The target is human C-X-C motif chemokine 13.

Target sequence: VLEVYYTSLRCRCVQESSVFIPRRFIDRIQILPRGNGCPRKEIIVWKKNKSIVCVDPQAEWIQRMMEVLRKRSSSTLPVPVFKRKIP

Starting minibinder, our first reference: HHHHHFSDEEQRDIIEEMQEFFEEMLREVRQAGSRSERRRIVSRFLSILNQVFNQITNPEIRRQFRELIREVERLRRQL

This is the structural model for those sequences.
């Protein structure tokens, strides 16, 4: 059994949460598409209190939040990716 | 500090965010081009409300959530 079989994979998240996080608590949202060594999309929320939450990409609230943030303006992007996955 | 429970202050912030999402949902409904799309938008928001409501423990905040849920349900019936 290979839960960590793909240590050569560069997935950041081990467990994902569906717990709602209010927008005003969010410092930035890091969106990591499939690829770069990880076979799944990852959404990492950096909270203002410095904690980090891996959010289930299928959670309806995060999908909605991303839609709202993207819709605001093409020239005003959501929180950009600030960190690489690589330690 | 609790792993799966929100503080009362956090729950206040959560209901405020849900009210903001409600306003965004209303704008989206007004711009939608079909009844089917409007129903989908409202039903998705109702799903989010119910999911978040399950994480709310403060009685006053739960009452506010129920009121918002009922308002969204009324809107869905009008579509």
């Amino acid at each position: 059994v290979l839960e960590v079989y793909y240590t050569s994979l560069r997935c950041r998240c081990v467990q994902e949460s569906s717990v709602f996080i209010p927008r005003r608590f969010i410092d930035r949202i890091q969106i990591l598409p499939r690829g770069n060594g990880c076979p799944r999309k990852e959404i990492i929320v950096w909270k203002k209190n410095k904690s980090i939450v891996c959010v289930d990409p299928q959670a309806e609230w995060i999908q909605r939040m991303m839609e709202v943030l993207r819709k605001r303006s093409s020239s005003t992007l959501p929180v950009p990716v600030f960190k690489r996955k690589i330690p | 500090h609790h792993h799966h429970h929100f503080s009362d202050e956090e729950q206040r912030d959560i209901i405020e965010e849900m009210q903001e999402f409600f306003e965004e949902m209303l704008r989206e409904v007004r711009q939608a081009g079909s009844r089917s799309e409007r129903r989908r938008i409202v039903s998705r928001f109702l799903s989010i409300l119910n999911q978040v409501f399950n994480q709310i423990t403060n009685p006053e905040i739960r009452r506010q959530f129920r009121e918002l849920i009922r308002e969204v349900e009324r809107l869905r019936r009008q579509l």

All structures and outcomes here are computed rather than measured.

## Round 1: Glu17

Glu17 sits in the binder's first helix. Its contacts are unknown, because the starting design cannot be placed reliably on the target. Would the p.Glu17Ser variant be predicted to bind better or worse than the reference?

Result: Neither; about the same. Removing the charge and shortening the side chain leaves the placement uncertain, and the edit is dropped.

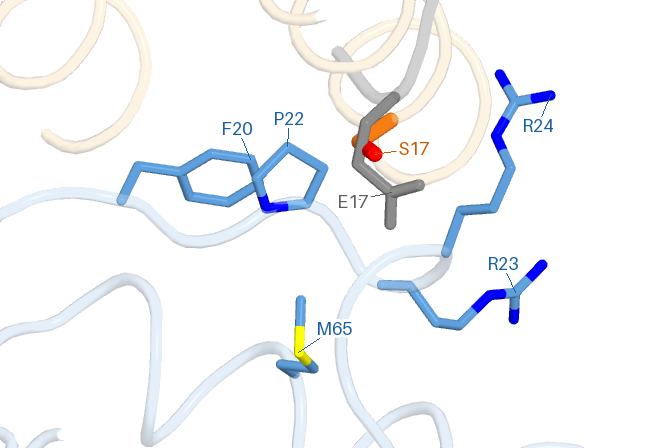
The p.Glu17Ser edit, with the old side chain in gray, the new one in orange, and target residues Phe20, Pro22, Arg23, Arg24 and Met65 in blue. In every panel, a dashed line is a polar contact in that particular model; the description keeps to bonds found in a majority of the models.

## Round 2: Glu24

The binder's Glu24, further along the first helix, also has no known partners. How would predicted binding shift if the binder took on p.Glu24Tyr?

Result: It would likely weaken. An aromatic ring replaces an acid, but there is no dependable model of the complex to explain the loss. Glu24 stays.

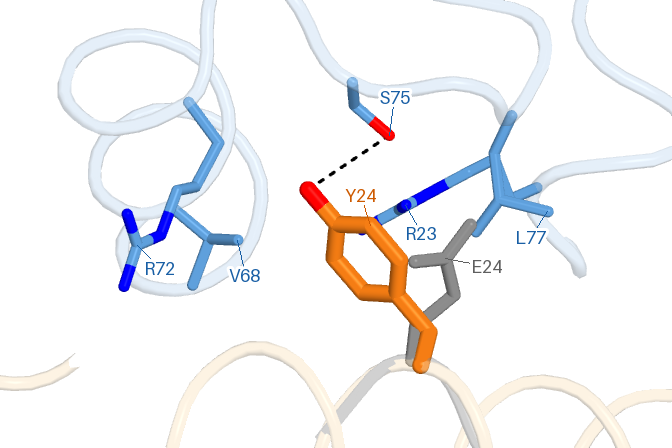
The p.Glu24Tyr edit, with the old binder overlaid on the new pose, near target Arg23, Val68, Arg72, Ser75 and Leu77.

## Round 3: Met18

Met18 is a flexible, hydrophobic residue in the binder's first helix, its contacts unresolved. True or false: the p.Met18Ile variant is predicted to bind less tightly than the reference.

Result: False; predicted binding is roughly equal. The stiffer, branched isoleucine does not settle the binder onto a site, so Met18 remains.

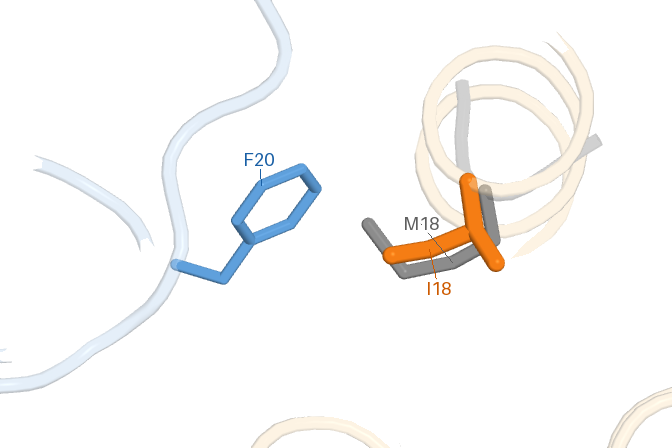
The p.Met18Ile edit beside target Phe20.

## Round 4: Glu17

Back at the binder's Glu17, whose partners are still unknown, p.Glu17Val swaps the acid for a small hydrophobic group. Would the binder be expected to hold the target more firmly?

Result: No, less firmly, and the edit is discarded. No contacts can be trusted here. Valine suits helices poorly, but so does the tolerated serine, so losing polarity may be part of the cost.

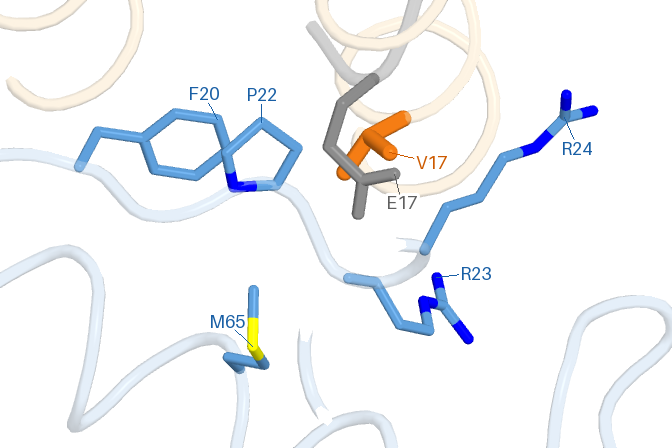
The p.Glu17Val edit among target Phe20, Pro22, Arg23, Arg24 and Met65.

## Round 5: Ser47

Ser47 lies in the binder's second helix, with no established contacts. Is predicted binding enhanced by p.Ser47His?

Result: No, essentially unaltered. With the larger, polar ring the binder's position is still unclear, and the reference stands.

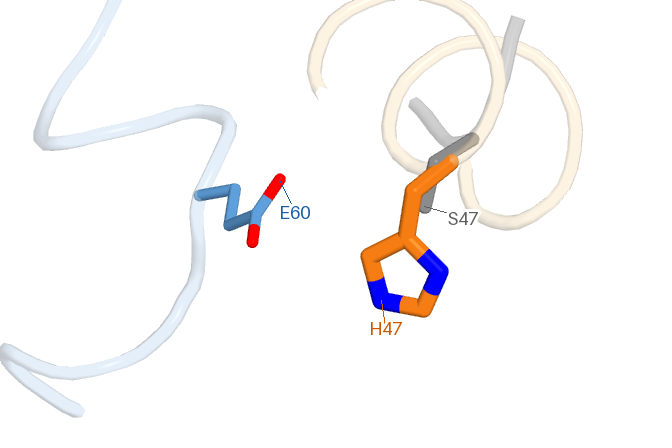
The p.Ser47His edit beside target Glu60.

## Round 6: Arg44

The binder's Arg44, also in the second helix, carries a positive charge with no identifiable partner. Would the p.Arg44Ser variant be predicted to bind better or worse than the reference?

Result: Neither; about the same. Arg44 stays. Since neither version docks convincingly, the tie says little about what arginine could do in a settled interface.

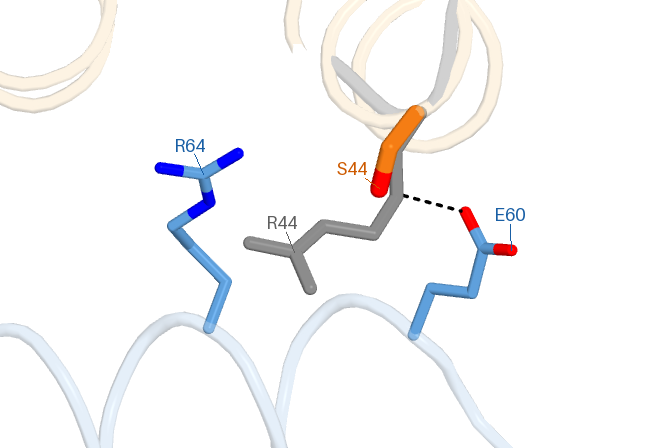
The p.Arg44Ser edit, with the old binder overlaid on the new pose, near target Glu60 and Arg64.

## Round 7: Met18

What the binder's Met18 touches remains unknown. How would predicted binding shift with p.Met18Val, which puts a shorter, branched side chain in the first helix?

Result: It would likely weaken, so Met18 is retained. The complex stays unresolved. Isoleucine is also branched and is tolerated, which suggests that valine's smaller size is the problem.

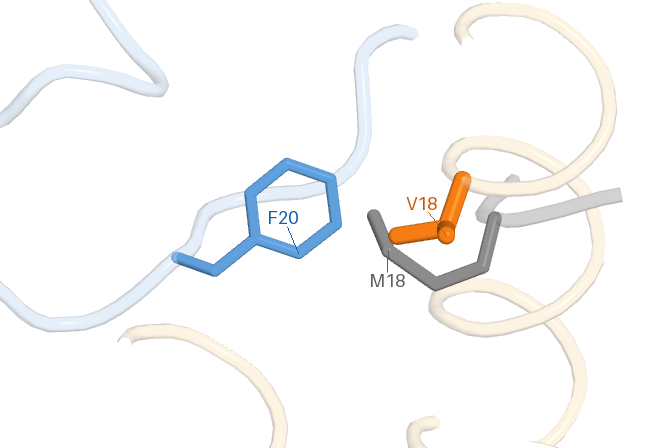
The p.Met18Val edit beside target Phe20.

## Round 8: Ile14

Ile14 sits a turn earlier in the binder's first helix, likewise without assignable contacts. True or false: the p.Ile14Met variant is predicted to bind less tightly than the reference.

Result: False; modelled binding is roughly equal. Exchanging one hydrophobic side chain for another brings no clear docking position, and Ile14 stays.

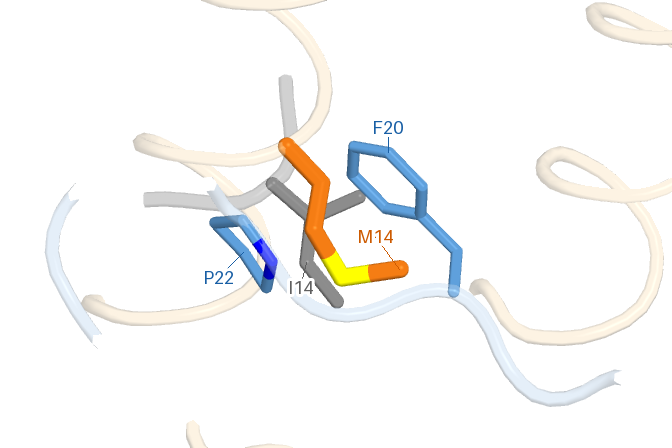
The p.Ile14Met edit near target Phe20 and Pro22.

## Round 9: Phe6

Phe6 lies in the loop before the binder's first helix, its partners undetermined. Given p.Phe6Tyr, which adds a hydroxyl to the ring, would the binder be expected to hold the target more firmly?

Result: Yes, more firmly, and this variant becomes the reference. The binder now takes a credible position, with Tyr6 resting against target Val19 and Phe25 and hydrogen bonding to the backbone of target Phe20. The hydroxyl plausibly helps fix the ring on this hydrophobic patch.

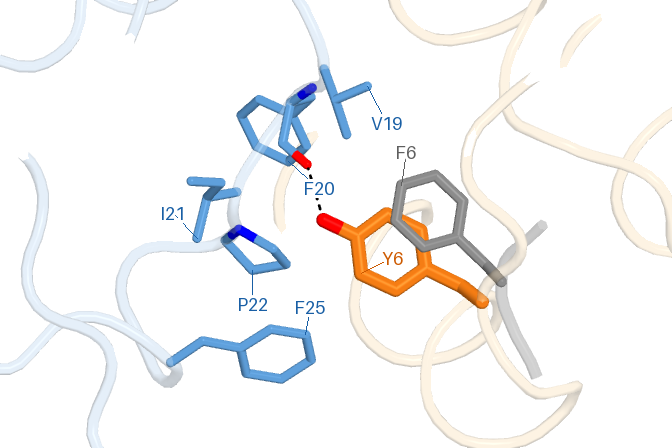
The p.Phe6Tyr edit among target Val19, Phe20, Ile21, Pro22 and Phe25.

## Round 10: Gln55

Gln55, in the binder's second helix, lies against target Val19 and Phe20 and hydrogen bonds to the latter's backbone. Is predicted binding enhanced by p.Gln55Ser?

Result: No, slightly diminished, so Gln55 stays. Ser55 only grazes Val19 and is probably too short to make the backbone bond. Other contacts shift both ways: binder Tyr6 reaches target Pro22, for example, while binder Glu28 loses its salt bridge to target Lys71.

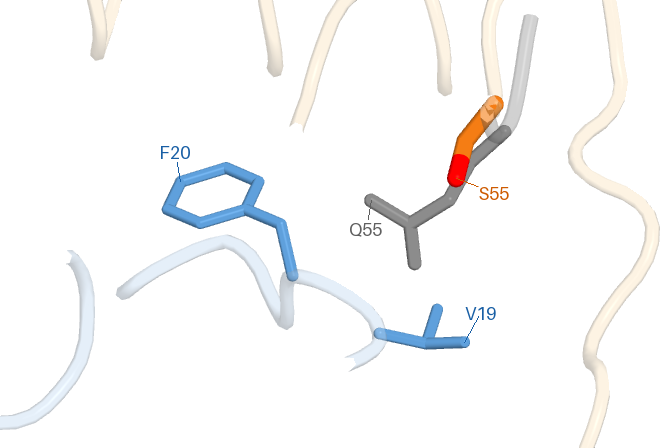
The p.Gln55Ser edit near target Val19 and Phe20.

## Round 11: Ile14 and Ile48

The binder's Ile14 touches target Phe20 and Pro22, while its Ile48, in the second helix, nestles against target Glu60, Trp61 and Arg64. Would a variant with p.Ile14Met and p.Ile48Tyr be predicted to bind better or worse than the reference?

Result: Far worse. The binder no longer has a reliable placement, and both edits are dropped. A bulky tyrosine may not fit against the target's helix. Still, the blame cannot be assigned firmly, since p.Ile14Met has proved neutral only in the undocked starting design.

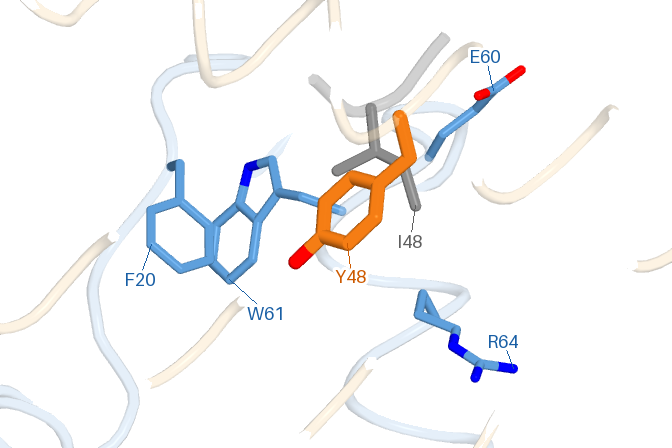
The p.Ile48Tyr edit among target Phe20, Glu60, Trp61 and Arg64.

## Round 12: Ser47

In the reference, the binder's Ser47 hydrogen bonds to Glu60 on a target helix. How would predicted binding shift if the binder took on p.Ser47Arg?

Result: It would probably strengthen, and the edit is carried forward. Arg47 lies along Glu60 and forms a salt bridge with it. Elsewhere, binder Phe21 and Glu24 gain contact with target Arg64, and Glu24 pairs with target Lys71. Arginine's reach and full positive charge likely suit the acid. Histidine offers less of both, though its earlier test comes from a different background.

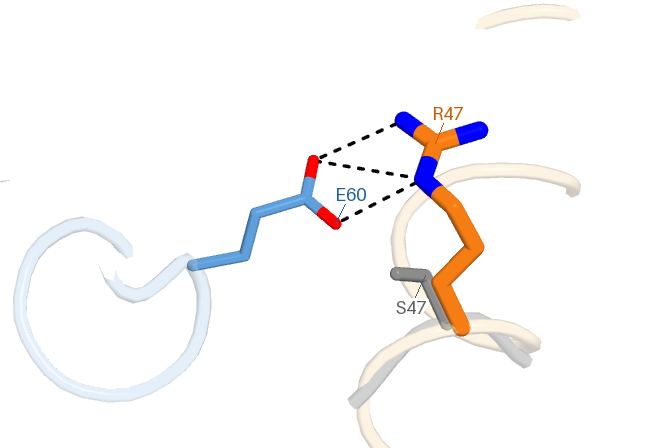
The p.Ser47Arg edit beside target Glu60.

## Round 13: Arg44

The binder's Arg44 now touches target Glu60 and forms a salt bridge with target Glu67, but it also sits near the positive charge of target Arg64. True or false: the p.Arg44His variant is predicted to bind less tightly than the reference.

Result: True, less tightly, so Arg44 stays. His44 touches Glu60 and hydrogen bonds to it, but the Glu67 bridge is gone. Binder Phe21 also loses contact with target Arg64 and Val68, and binder Asp13 sits less snugly against target Arg24. The bridge seems to be worth more than relief from the nearby repulsion.

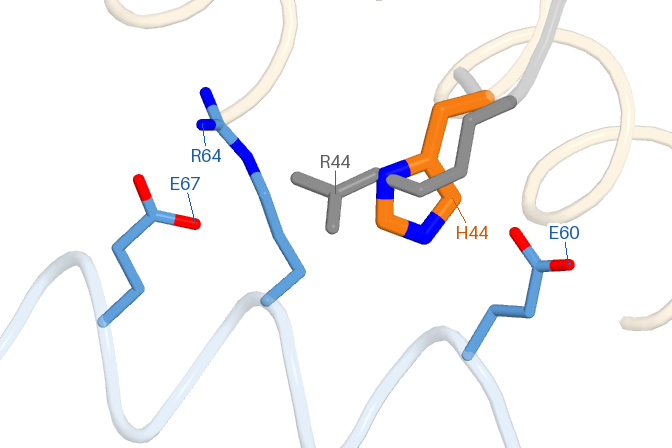
The p.Arg44His edit near target Glu60, Arg64 and Glu67.

## Round 14: Asp13 and Ile14

In the binder's first helix, Asp13 leans on target Arg24 and forms a salt bridge with it, while Ile14 meets target Phe20 and Pro22. Given p.Asp13Ala and p.Ile14Trp together, would the binder be expected to hold on more firmly?

Result: No, less firmly, and neither edit is kept. Ala13 touches target Pro22, Arg24 and Phe25 but cannot form the bridge, and Trp14 meets the same partners as isoleucine. Binder Gln51 gains a hydrogen bond to the backbone of target Ser18, yet binder Tyr6 loses its backbone bond and binder Glu28 its bridge to target Lys71. Lost charge, added bulk or both could be responsible.

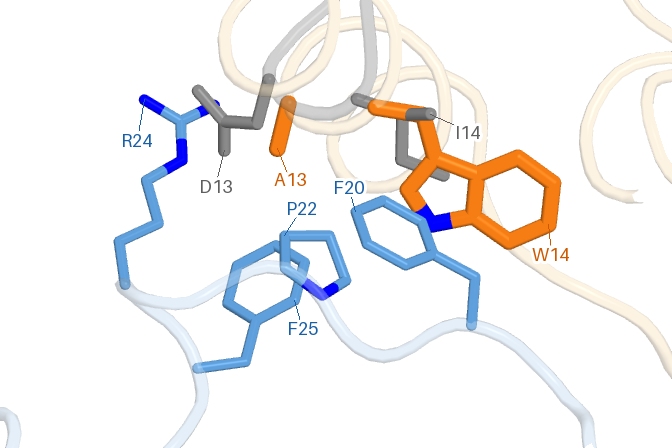
The p.Asp13Ala and p.Ile14Trp edits among target Phe20, Pro22, Arg24 and Phe25.

## Round 15: Glu24

The binder's Glu24 touches target Arg64 and Val68 and forms a salt bridge with target Lys71. Is predicted binding enhanced by p.Glu24Asp, which shortens the acid?

Result: No, essentially unaltered, and the reference stands. Asp24 still touches Val68 and pairs with target Arg72 instead. Among other shifts, binder Glu20 gains a bridge to target Arg24, while binder Phe21 leaves target Arg64 and Val68. With several basic residues nearby, either acid apparently finds a partner.

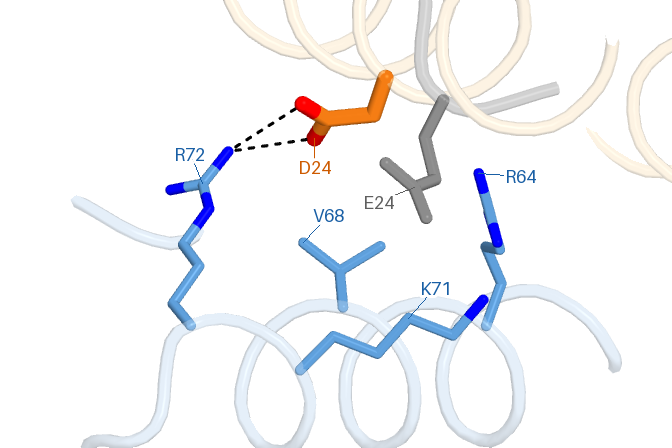
The p.Glu24Asp edit near target Arg64, Val68, Lys71 and Arg72.

## Round 16: Glu17 and Gln51

The binder's Glu17 touches target Phe20, Pro22 and Arg23, forming a salt bridge with Arg23 and a hydrogen bond to its backbone. Gln51, in the binder's second helix, only brushes target Ser18 and Trp61. Would a variant with p.Glu17Ser and p.Gln51Phe be predicted to bind better or worse than the reference?

Result: Better, and both edits are carried forward. Phe51 sits against Ser18 and Trp61, while Ser17 keeps only the Phe20 contact. Binder Glu24 loses touch with target Arg64, as does binder Gln55 with target Val19. An aromatic ring filling the space beside Trp61 may outweigh these losses, but neither edit is tested alone on this reference, so the gain belongs to the pair.

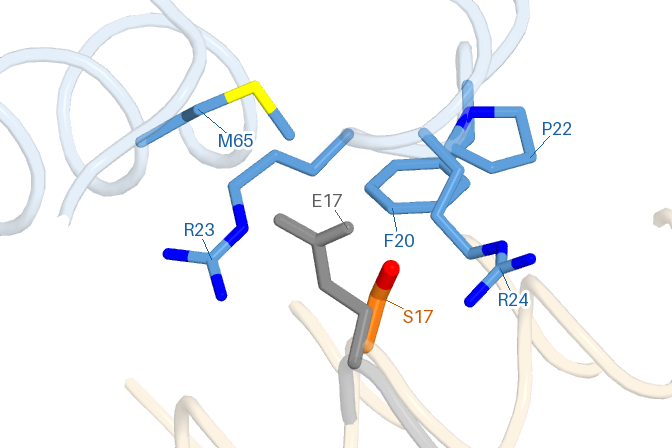
The p.Glu17Ser edit among target Phe20, Pro22, Arg23, Arg24 and Met65.

## Round 17: Glu10

Glu10, near the start of the binder's first helix, rests against target Phe25. How would predicted binding shift if the binder took on p.Glu10Tyr?

Result: It would probably strengthen, and the edit is kept. Tyr10 covers both Pro22 and Phe25 of the target, although binder Tyr6 loses its hydrogen bond to the backbone of target Phe20. An aromatic side chain likely suits these nonpolar rings better than an acid does.

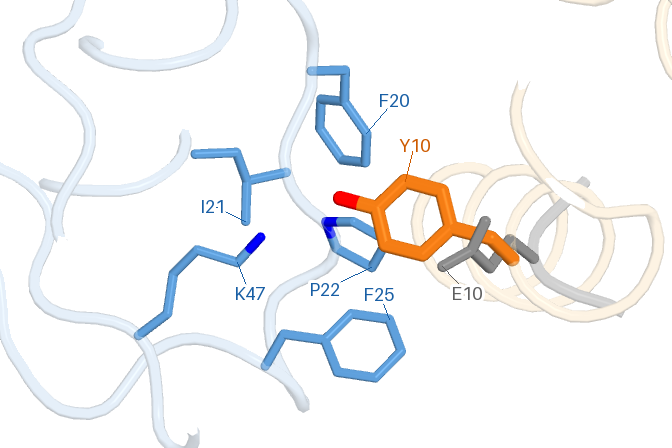
The p.Glu10Tyr edit among target Phe20, Ile21, Pro22, Phe25 and Lys47.

## What the target wants

The best design carries p.Phe6Tyr, p.Glu10Tyr, p.Glu17Ser, p.Ser47Arg and p.Gln51Phe. It is predicted to bind far better than the start, with moderate confidence in the modelled interface.

Final sequence: HHHHHYSDEYQRDIIESMQEFFEEMLREVRQAGSRSERRRIVSRFLRILNFVFNQITNPEIRRQFRELIREVERLRRQL

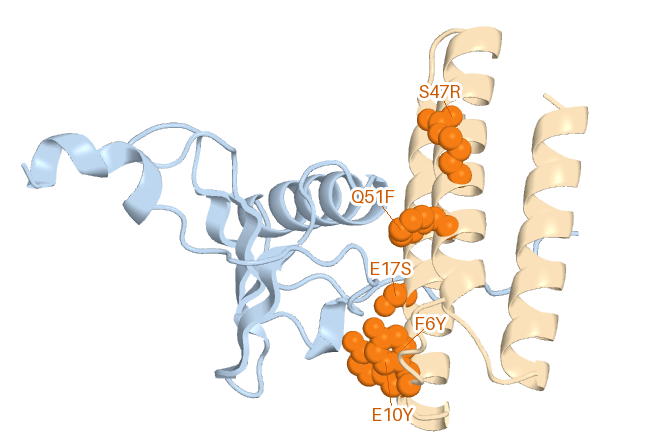
The whole final complex, with the target in pale blue, the binder in pale orange, and side chains that differ from the start as orange spheres.

The predictions favor aromatic and hydrophobic cover for the target's Val19, Phe20, Pro22 and Phe25. The binder supplies tyrosines at positions 6 and 10 and surrounds Phe20 with Ile14, Met18, Phe21 and Val52, while its long, polar Gln55 reaches that residue's backbone. Against target Trp61, the favored design places Ile48 and Phe51, the latter introduced together with a small Ser17.

Around this core, the predictions favor complementary charges. Binder Arg44 and Arg47 pair with target Glu67 and Glu60, respectively. Binder acids meet the target's basic residues: Asp13 with Arg24, Glu20 with Arg23, Glu24 with Arg72, and Glu28 with Arg64 and Lys71. Aspartate serves about equally well at binder position 24.

The predictions argue against histidine at binder position 44 and, mildly, serine at 55. Valine at 17 or 18 and tyrosine at 24 also fare worse, though only the undocked starting design tests them. Tyrosine at 48, tryptophan at 14 and alanine at 13 call for caution, but each is judged only as part of a pair. Overall, added rings appear to help where nonpolar target surface is loosely covered, and look risky where an isoleucine already fits.